Fitting a minibinder to the sheet of a ChrR-like cupin

The surface this binder covers is made mostly of beta strands and is rich in aromatic and aliphatic side chains. One strand offers its backbone for hydrogen bonding. The target is a ChrR-like cupin domain-containing protein from Actinomycetota, and the binder has 64 residues, arranged as a short strand and three helices.

Target sequence: MKSFPLHGDEGLQNKLLWRSPNGDTVVGLIRMAPGARDAGHAHPTAAQHTWVVDGTVSIGGVEATAGSYAVVPPGADHETIAGDEPVTMFYIFQPFAPKHDHDH

Starting binder sequence: MIVIKLSEETQKFLEDAMNKVIELYKKGEDPEGILKDINKELEKELEENPEEIAESLKKQAASQ

The predicted pose of the binder on its target:
């Protein structure tokens, strides 16, 4: 991860890259030290899309390796636990919306 | 919850897209166009790999 805004392996780091003007969409990076845990929080209206860039992490009890993609639906709570290597994840929180017209 | 392994093509796309989002962040610019591209590519990956989605759901059910 050469020019990454997160580096090192201390604890859990979260770097916000962007929040939409209405606040509904958030994109950022997470870096976790080996063995780090994040208890997580449910987001009532947003799904969390996560791409595991480096390392191996348990997401909601499911092992995800580098190259894995996870979608946590709105209202779901999940714990993440880093494995034996540092973990880097790229995440997007965005509104969960069924298909509908875009006339808004 | 869905957890799948992305194809090498999609991983390359996401790496490039992530780097673009990071560059826009450094410039203070809006990445919404890039995020739309990411959503389209991930939706395509899910549509093309229904057996991987089914396997992910089976693994989660079995681990309960």
């Amino acid at each position: 991860m050469k020019s990454f805004p997160l580096h090192g392996d201390e604890g859990l780091q979260n770097k916000l890259l962007w929040r939409s003007p209405n606040g509904d969409t958030v994109v950022g990076l997470i870096r976790m030290a080996p063995g780090a845990r994040d208890a997580g929080h449910a987001h009532p209206t947003a799904a969390q899309h996560t791409w595991v860039v480096d390392g191996t992490v348990s997401i909601g009890g499911v092992e995800a390796t580098a190259g894995s993609y996870a979608v946590v639906p709105p209202g779901a709570d999940h714990e993440t636990i880093a494995g034996d290597e540092p973990v880097t994840m790229f995440y997007i929180f965005q509104p969960f919306a069924p298909k509908h017209d875009h006339d808004h | 919850m869905i957890v799948i392994k992305l194809s090498e093509e999609t991983q390359k796309f996401l790496e490039d897209a992530m780097n673009k989002v990071i560059e826009l962040y450094k410039k203070g610019e809006d990445p919404e166009g890039i995020l739309k591209d990411i959503n389209k590519e991930l939706e395509k990956e899910l549509e093309e790999n229904p057996e991987e989605i089914a396997e992910s759901l089976k693994k989660q059910a079995a681990s309960q």

Nothing here is measured in an assay: all structures and effects on binding are a model's predictions.

At the start, binder residues I2, I4 and L6 form backbone hydrogen bonds with target V71, Y69 and G67, extending the sheet. The first helix lays L14, M18 and V21 across a patch that includes target W51, F90 and L17. The second helix runs from target W18 past I92 to Y69. Each variant is made from the best design so far and compared with it, and replacements always refer to the binder.

After L6F+E15F+L35A, predicted affinity for the target is much lower. The variant cannot be placed reliably, so only the old contacts offer clues. Binder L6 rests against target W51 and Y69, E15 grazes target W51, and L35 covers target W18 and V27. Phenylalanine may fit poorly at position 6, and alanine may leave a gap at 35, but the effects cannot be separated.

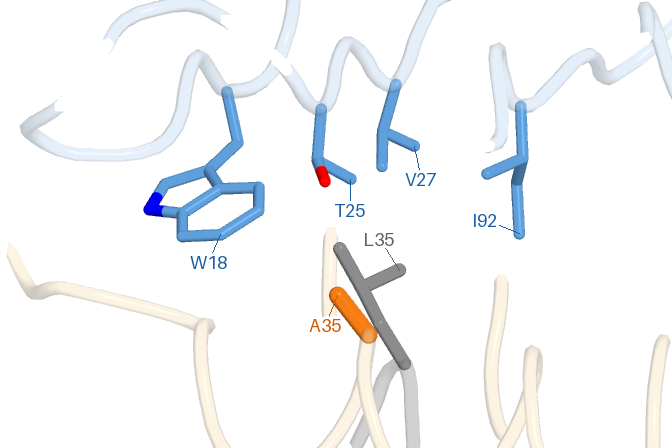
L35A beside target W18, V27 and I92, with the old side chain gray, the new one orange and target residues blue. Throughout, dashed lines are the polar contacts of just the one model drawn; some don't hold up in repeat predictions, and the text doesn't count them.

For V3W+I4E+K5Y+L6N, the prediction is a large setback, with no dependable bound structure. These four consecutive residues originally lie along target V62 to A70, with binder K5 hydrogen bonding to target T65 and A66. Placing polar side chains at positions 4 and 6 plausibly removes the nonpolar cover of target Y69.

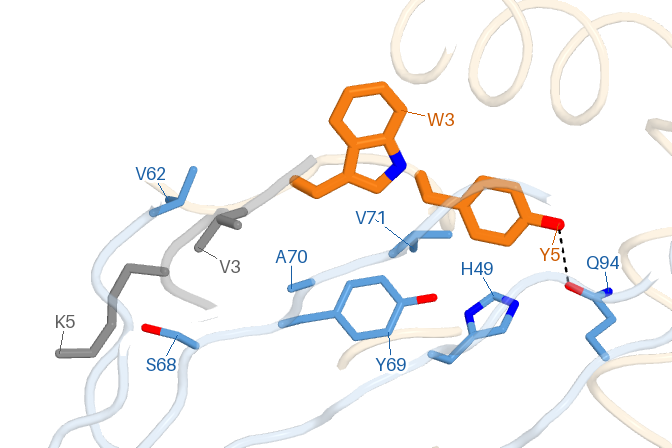
V3W and K5Y near target V62, S68, Y69 and A70.

With K20E+Y25G+L42M, binding is expected to stay about level, and the starting design is kept. Position 20 has no lasting target contact in either form. Glycine gives up the hydrogen bond from binder Y25 to target K15 and most of the contact with target L17, while M42 reaches target W51 as well as Y69. Either gains offset losses, or the tyrosine contributes little.

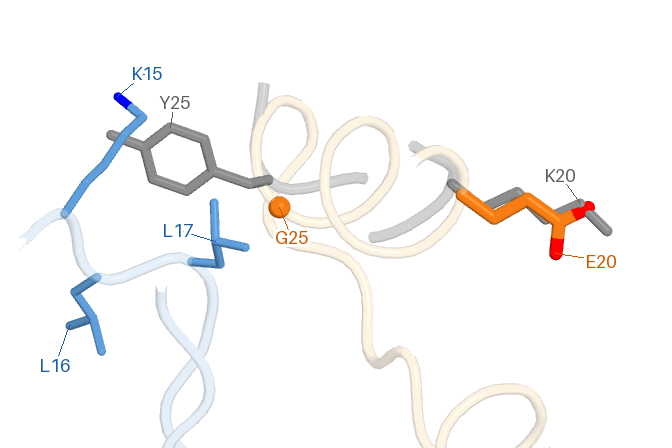
Y25G and K20E with target K15, L16 and L17.

Binding under M1L+M18Q+Y25R is predicted to be impaired. Binder L1 keeps the methionine's contacts and adds target G60. Binder R25 hydrogen bonds to the backbone of target L16, though it lies near the positive charge of target K15. Binder Q18 retains target W51 and F90 but loses F4, L29 and V53. A polar amide on this greasy patch is a plausible cost.

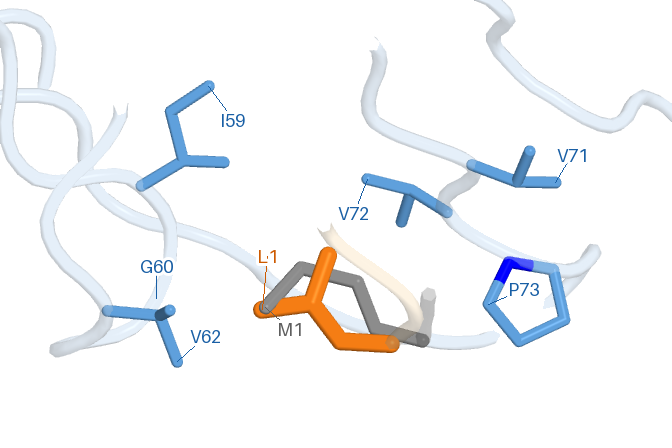
M1L among target I59, G60, V62 and V72.

The computed consequence of V3A+D30T+I38A is greatly weakened binding, and the model settles on no clear complex. Beforehand, binder V3 touches target V62, A64 and A70, D30 lies against target W18, and I38 covers target F90 and I92. The two alanines probably take hydrophobic contact away from separate parts of the interface at once.

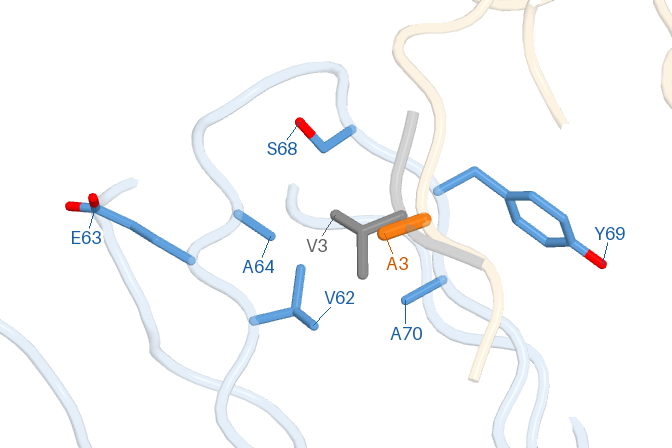
V3A facing target V62, A64 and A70.

After M1L+L6H+E15M, modelled affinity is far lower, again without a trustworthy placement. Leucine at position 1 keeps its contacts in an earlier variant, so suspicion falls more on L6H. A polar ring is likely a poor substitute for leucine against target W51 and Y69, although E15M may also contribute.

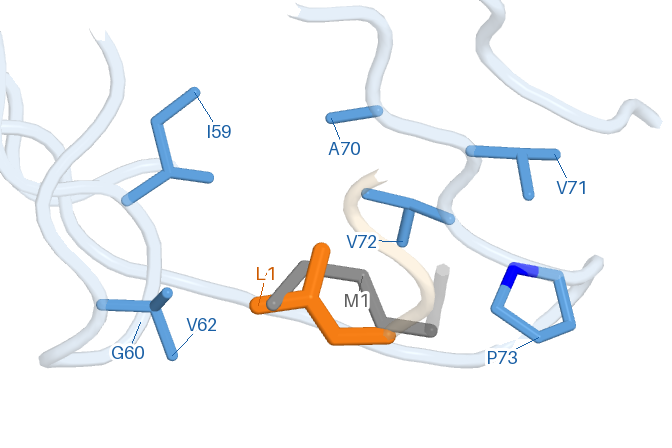
M1L with target I59, V62, A70 and V72.

Taken together, I2V+V21W+Y25T+L46E is a predicted setback. Binder V2 keeps the backbone bond to target V71. Binder W21 gains target W18 and V27 but leaves F90, while T25 only brushes target L17 and E46 only brushes target Y69. The tryptophan's wider reach does not appear to repay the contact lost across the two helices.

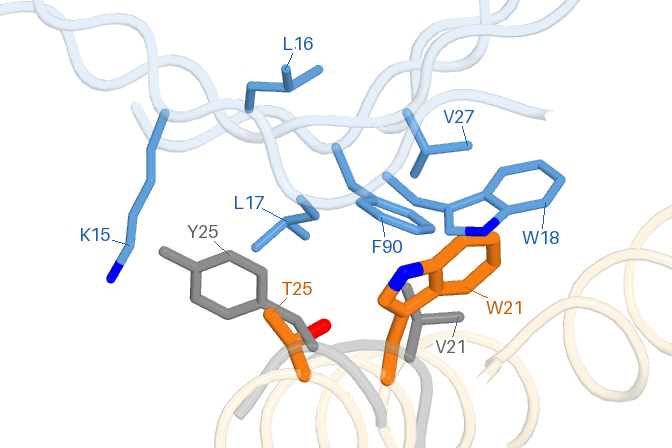
V21W and Y25T near target K15, L17, W18, V27 and F90.

Once Q11S+E15V+L46E is introduced, binding is expected to decrease. The shorter S11 draws back from target G67, V15 has no stable partner, and E46 loses the leucine's contact with target Y69. Both variants carrying L46E fare worse, which suggests that this ring prefers a nonpolar neighbour, though neither tests the replacement alone.

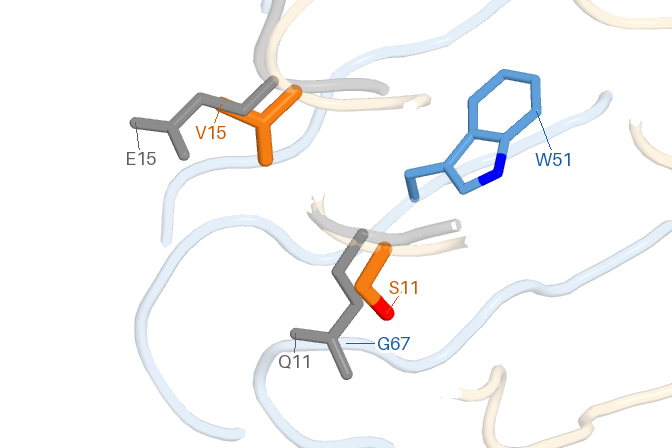
Q11S and E15V with target W51 and G67.

Modelled binding under V3W+M18Y+K26L+E32V is severely impaired, and no reliable arrangement emerges. Binder V3 and M18 already fit against several target side chains each, so large rigid rings may crowd both sites. Leucine at 26 also cannot supply the lysine's hydrogen bond to the backbone of target S3. The original E32 only skims target W18.

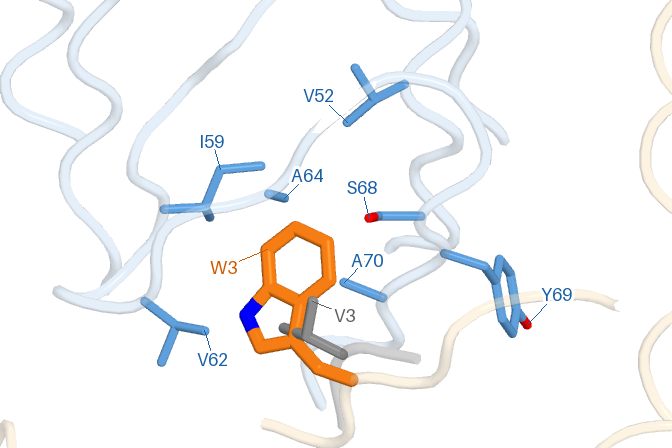
V3W among target I59, V62, A64 and A70.

M1W+I4M+I22F results in weaker predicted binding. Binder M4 preserves both the backbone bond and the side-chain contact with target Y69. However, W1 loses target I59 and V62, lying against G60 and V72, and F22 retains only target P5. Here larger side chains touch less of the target, perhaps because rings adapt less readily to these surfaces.

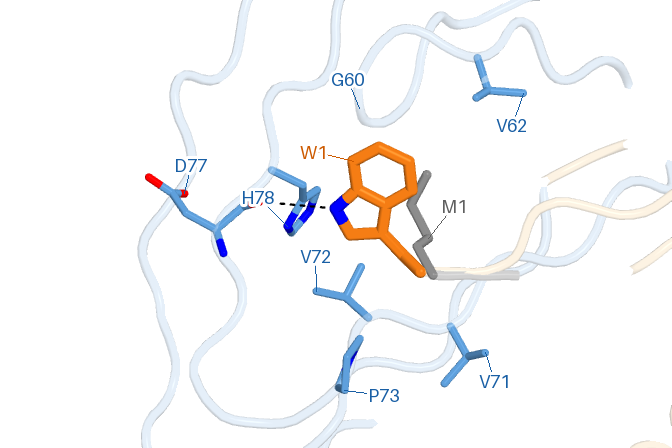
M1W near target G60, V62 and V72.

After M1L+V21Y+I22S+L42W, computed affinity is lower. Three positions gain neighbours: L1 adds target G60, Y21 adds target W18 and V27, and W42 adds target H49 and I92. Binder S22, meanwhile, loses hold of the target, and D30 no longer rests on target W18. These losses or crowding by the new rings could be responsible, but the contacts do not settle which.

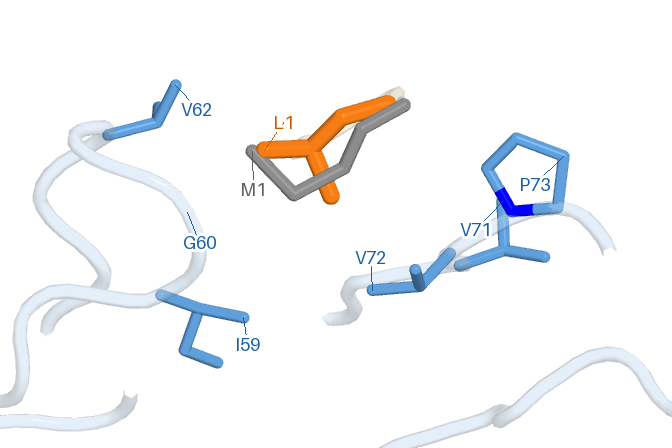
M1L beside target I59, G60, V62 and V72.

For E15R+Y25R+L35V+N39L, the prediction is an improvement, and all four replacements are carried forward. Binder L39 trades the asparagine's hydrogen bond to target Q94 for packing against target H49, I92 and Q94. The smaller V35 still meets target W18 and V27, R25 bonds to the backbone of target L16 while lying on L17, and R15 remains marginal to target W51. Extra nonpolar coverage at position 39 is a reasonable explanation, despite some packing lost at binder positions 3, 22 and 30, but no single replacement can take the credit.

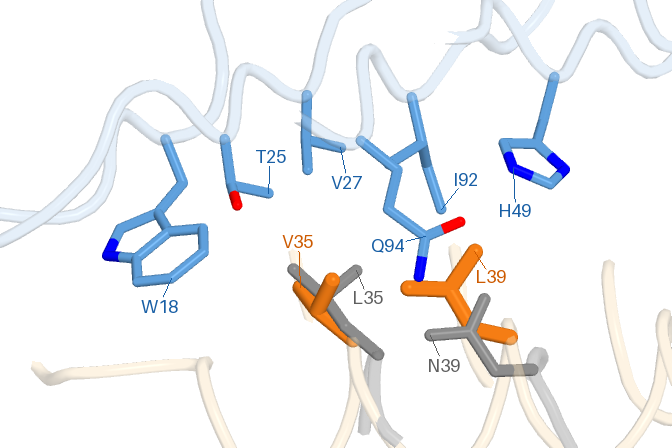
L35V and N39L with target W18, V27, H49, I92 and Q94.

With D30G+E43Q+E52Q added, binding is expected to increase over the best design so far, and these three are also kept. Glycine gives up a hydrogen bond that binder D30 makes to target W18 in the parent design, while V35 gains contact with target I92. Positions 43 and 52 have no persistent target contact before or after. A more flexible loop or the removal of three negative charges might help, but the contacts alone do not explain the gain.

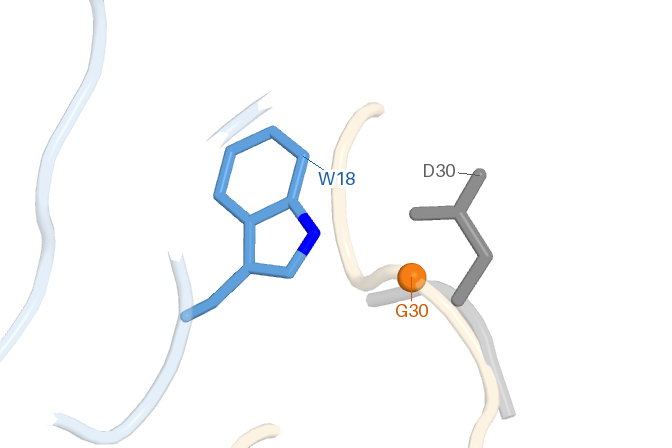
D30G next to target W18.

Binding under I4S+L6Y+M18W+L42W is predicted to be greatly impaired, leaving the bound position uncertain. In the parent, binder I4, L6 and L42 all touch target Y69, and M18 lies on target W51, V53 and F90. Shrinking one of these side chains and enlarging three probably disrupts the fit at the centre of the interface.

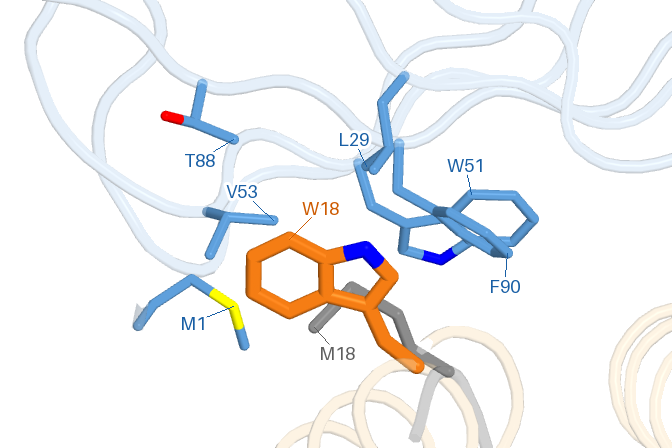
M18W among target L29, W51, V53 and F90.

The expected consequence of L14W+R15W+E32W is much weaker binding. Yet every tryptophan finds partners: W14 extends from target W51 to Y69, F90 and I92, W15 settles on target W51 and V53, and W32 extends from target W18 to S20 and P21. Binder V35 loses target V27, which hardly accounts for so large a drop. The bulky rings may disturb how the helices sit.

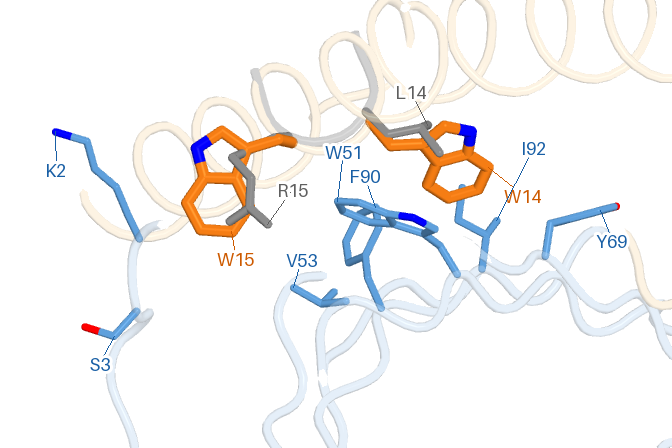
L14W and R15W near target W51, V53, Y69, F90 and I92.

After I2F+Q11S+I38W, predicted affinity is lower. Binder F2 adds side-chain contact with target V71, and W38 reaches target W51 and Y69, hydrogen bonding to the latter. In exchange, S11 loosens from target G67, and binder I4, L6 and V35 lose their packing against target Y69, W51 and V27, respectively. The tryptophan seems to win its contacts at its neighbours' expense.

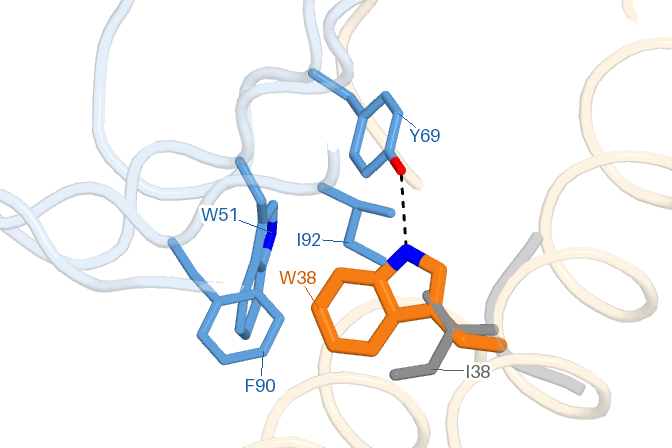
I38W with target W51, Y69, F90 and I92.

I2F+I4Y+L6Y+L46Y amounts to a large computed setback. The backbone bonds along the strand survive, and F2 lies against target Y69 and V71. But the side chain of Y4 leaves target Y69, Y6 loses target W51, and Y46 has no regular contact. Small gains along the first helix do not compensate, suggesting that strand pairing needs well-fitted side chains beside it.

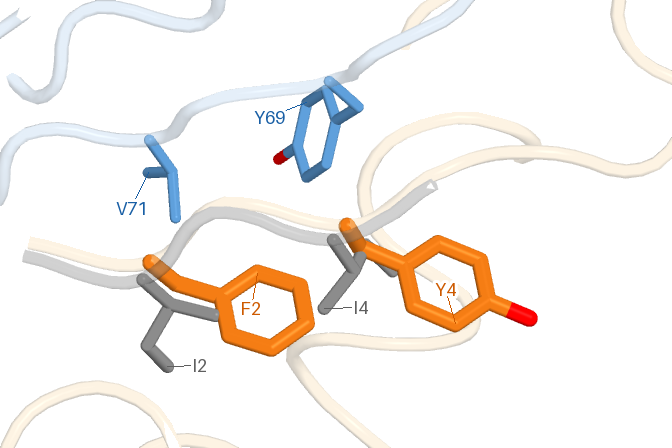
I2F and I4Y alongside target Y69 and V71.

The best design overall is the starting binder with E15R+Y25R+D30G+L35V+N39L+E43Q+E52Q. It is predicted to bind better than the start, and its interface is modelled with confidence.

Final binder sequence: MIVIKLSEETQKFLRDAMNKVIELRKKGEGPEGIVKDILKELQKELEENPEQIAESLKKQAASQ

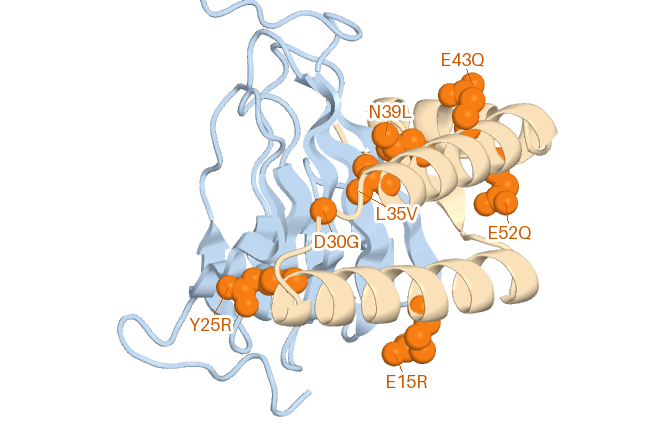
The whole final complex, with the target pale blue, the binder pale orange and side chains that differ from the start as orange spheres.

The predictions favor a binder that pairs its backbone with target V71, Y69 and G67 and covers the adjoining sheet with medium-sized nonpolar side chains. Binder M1 and V3 cover the area around target V62. Binder I4, L6, L14, L42 and L46 gather around target Y69 and W51, while M18 and I38 meet target F90, and V21 and I22 meet target L17. Valine at 35 and leucine at 39 suit the stretch from target W18 to I92. The rim allows more freedom, accepting glycine at 30 and an arginine at 25 that bonds to the target backbone despite the nearby charge of target K15.

Because replacements always come in groups, lessons about single positions remain inferences. With that caution, the predictions favor keeping leucine at 6, since every variant that changes it fares far worse. They argue against alanine at 3, 35 or 38, against polar side chains at 4, 18, 22 or 46, and against adding large aromatic rings to the interface, even where those rings touch more of the target.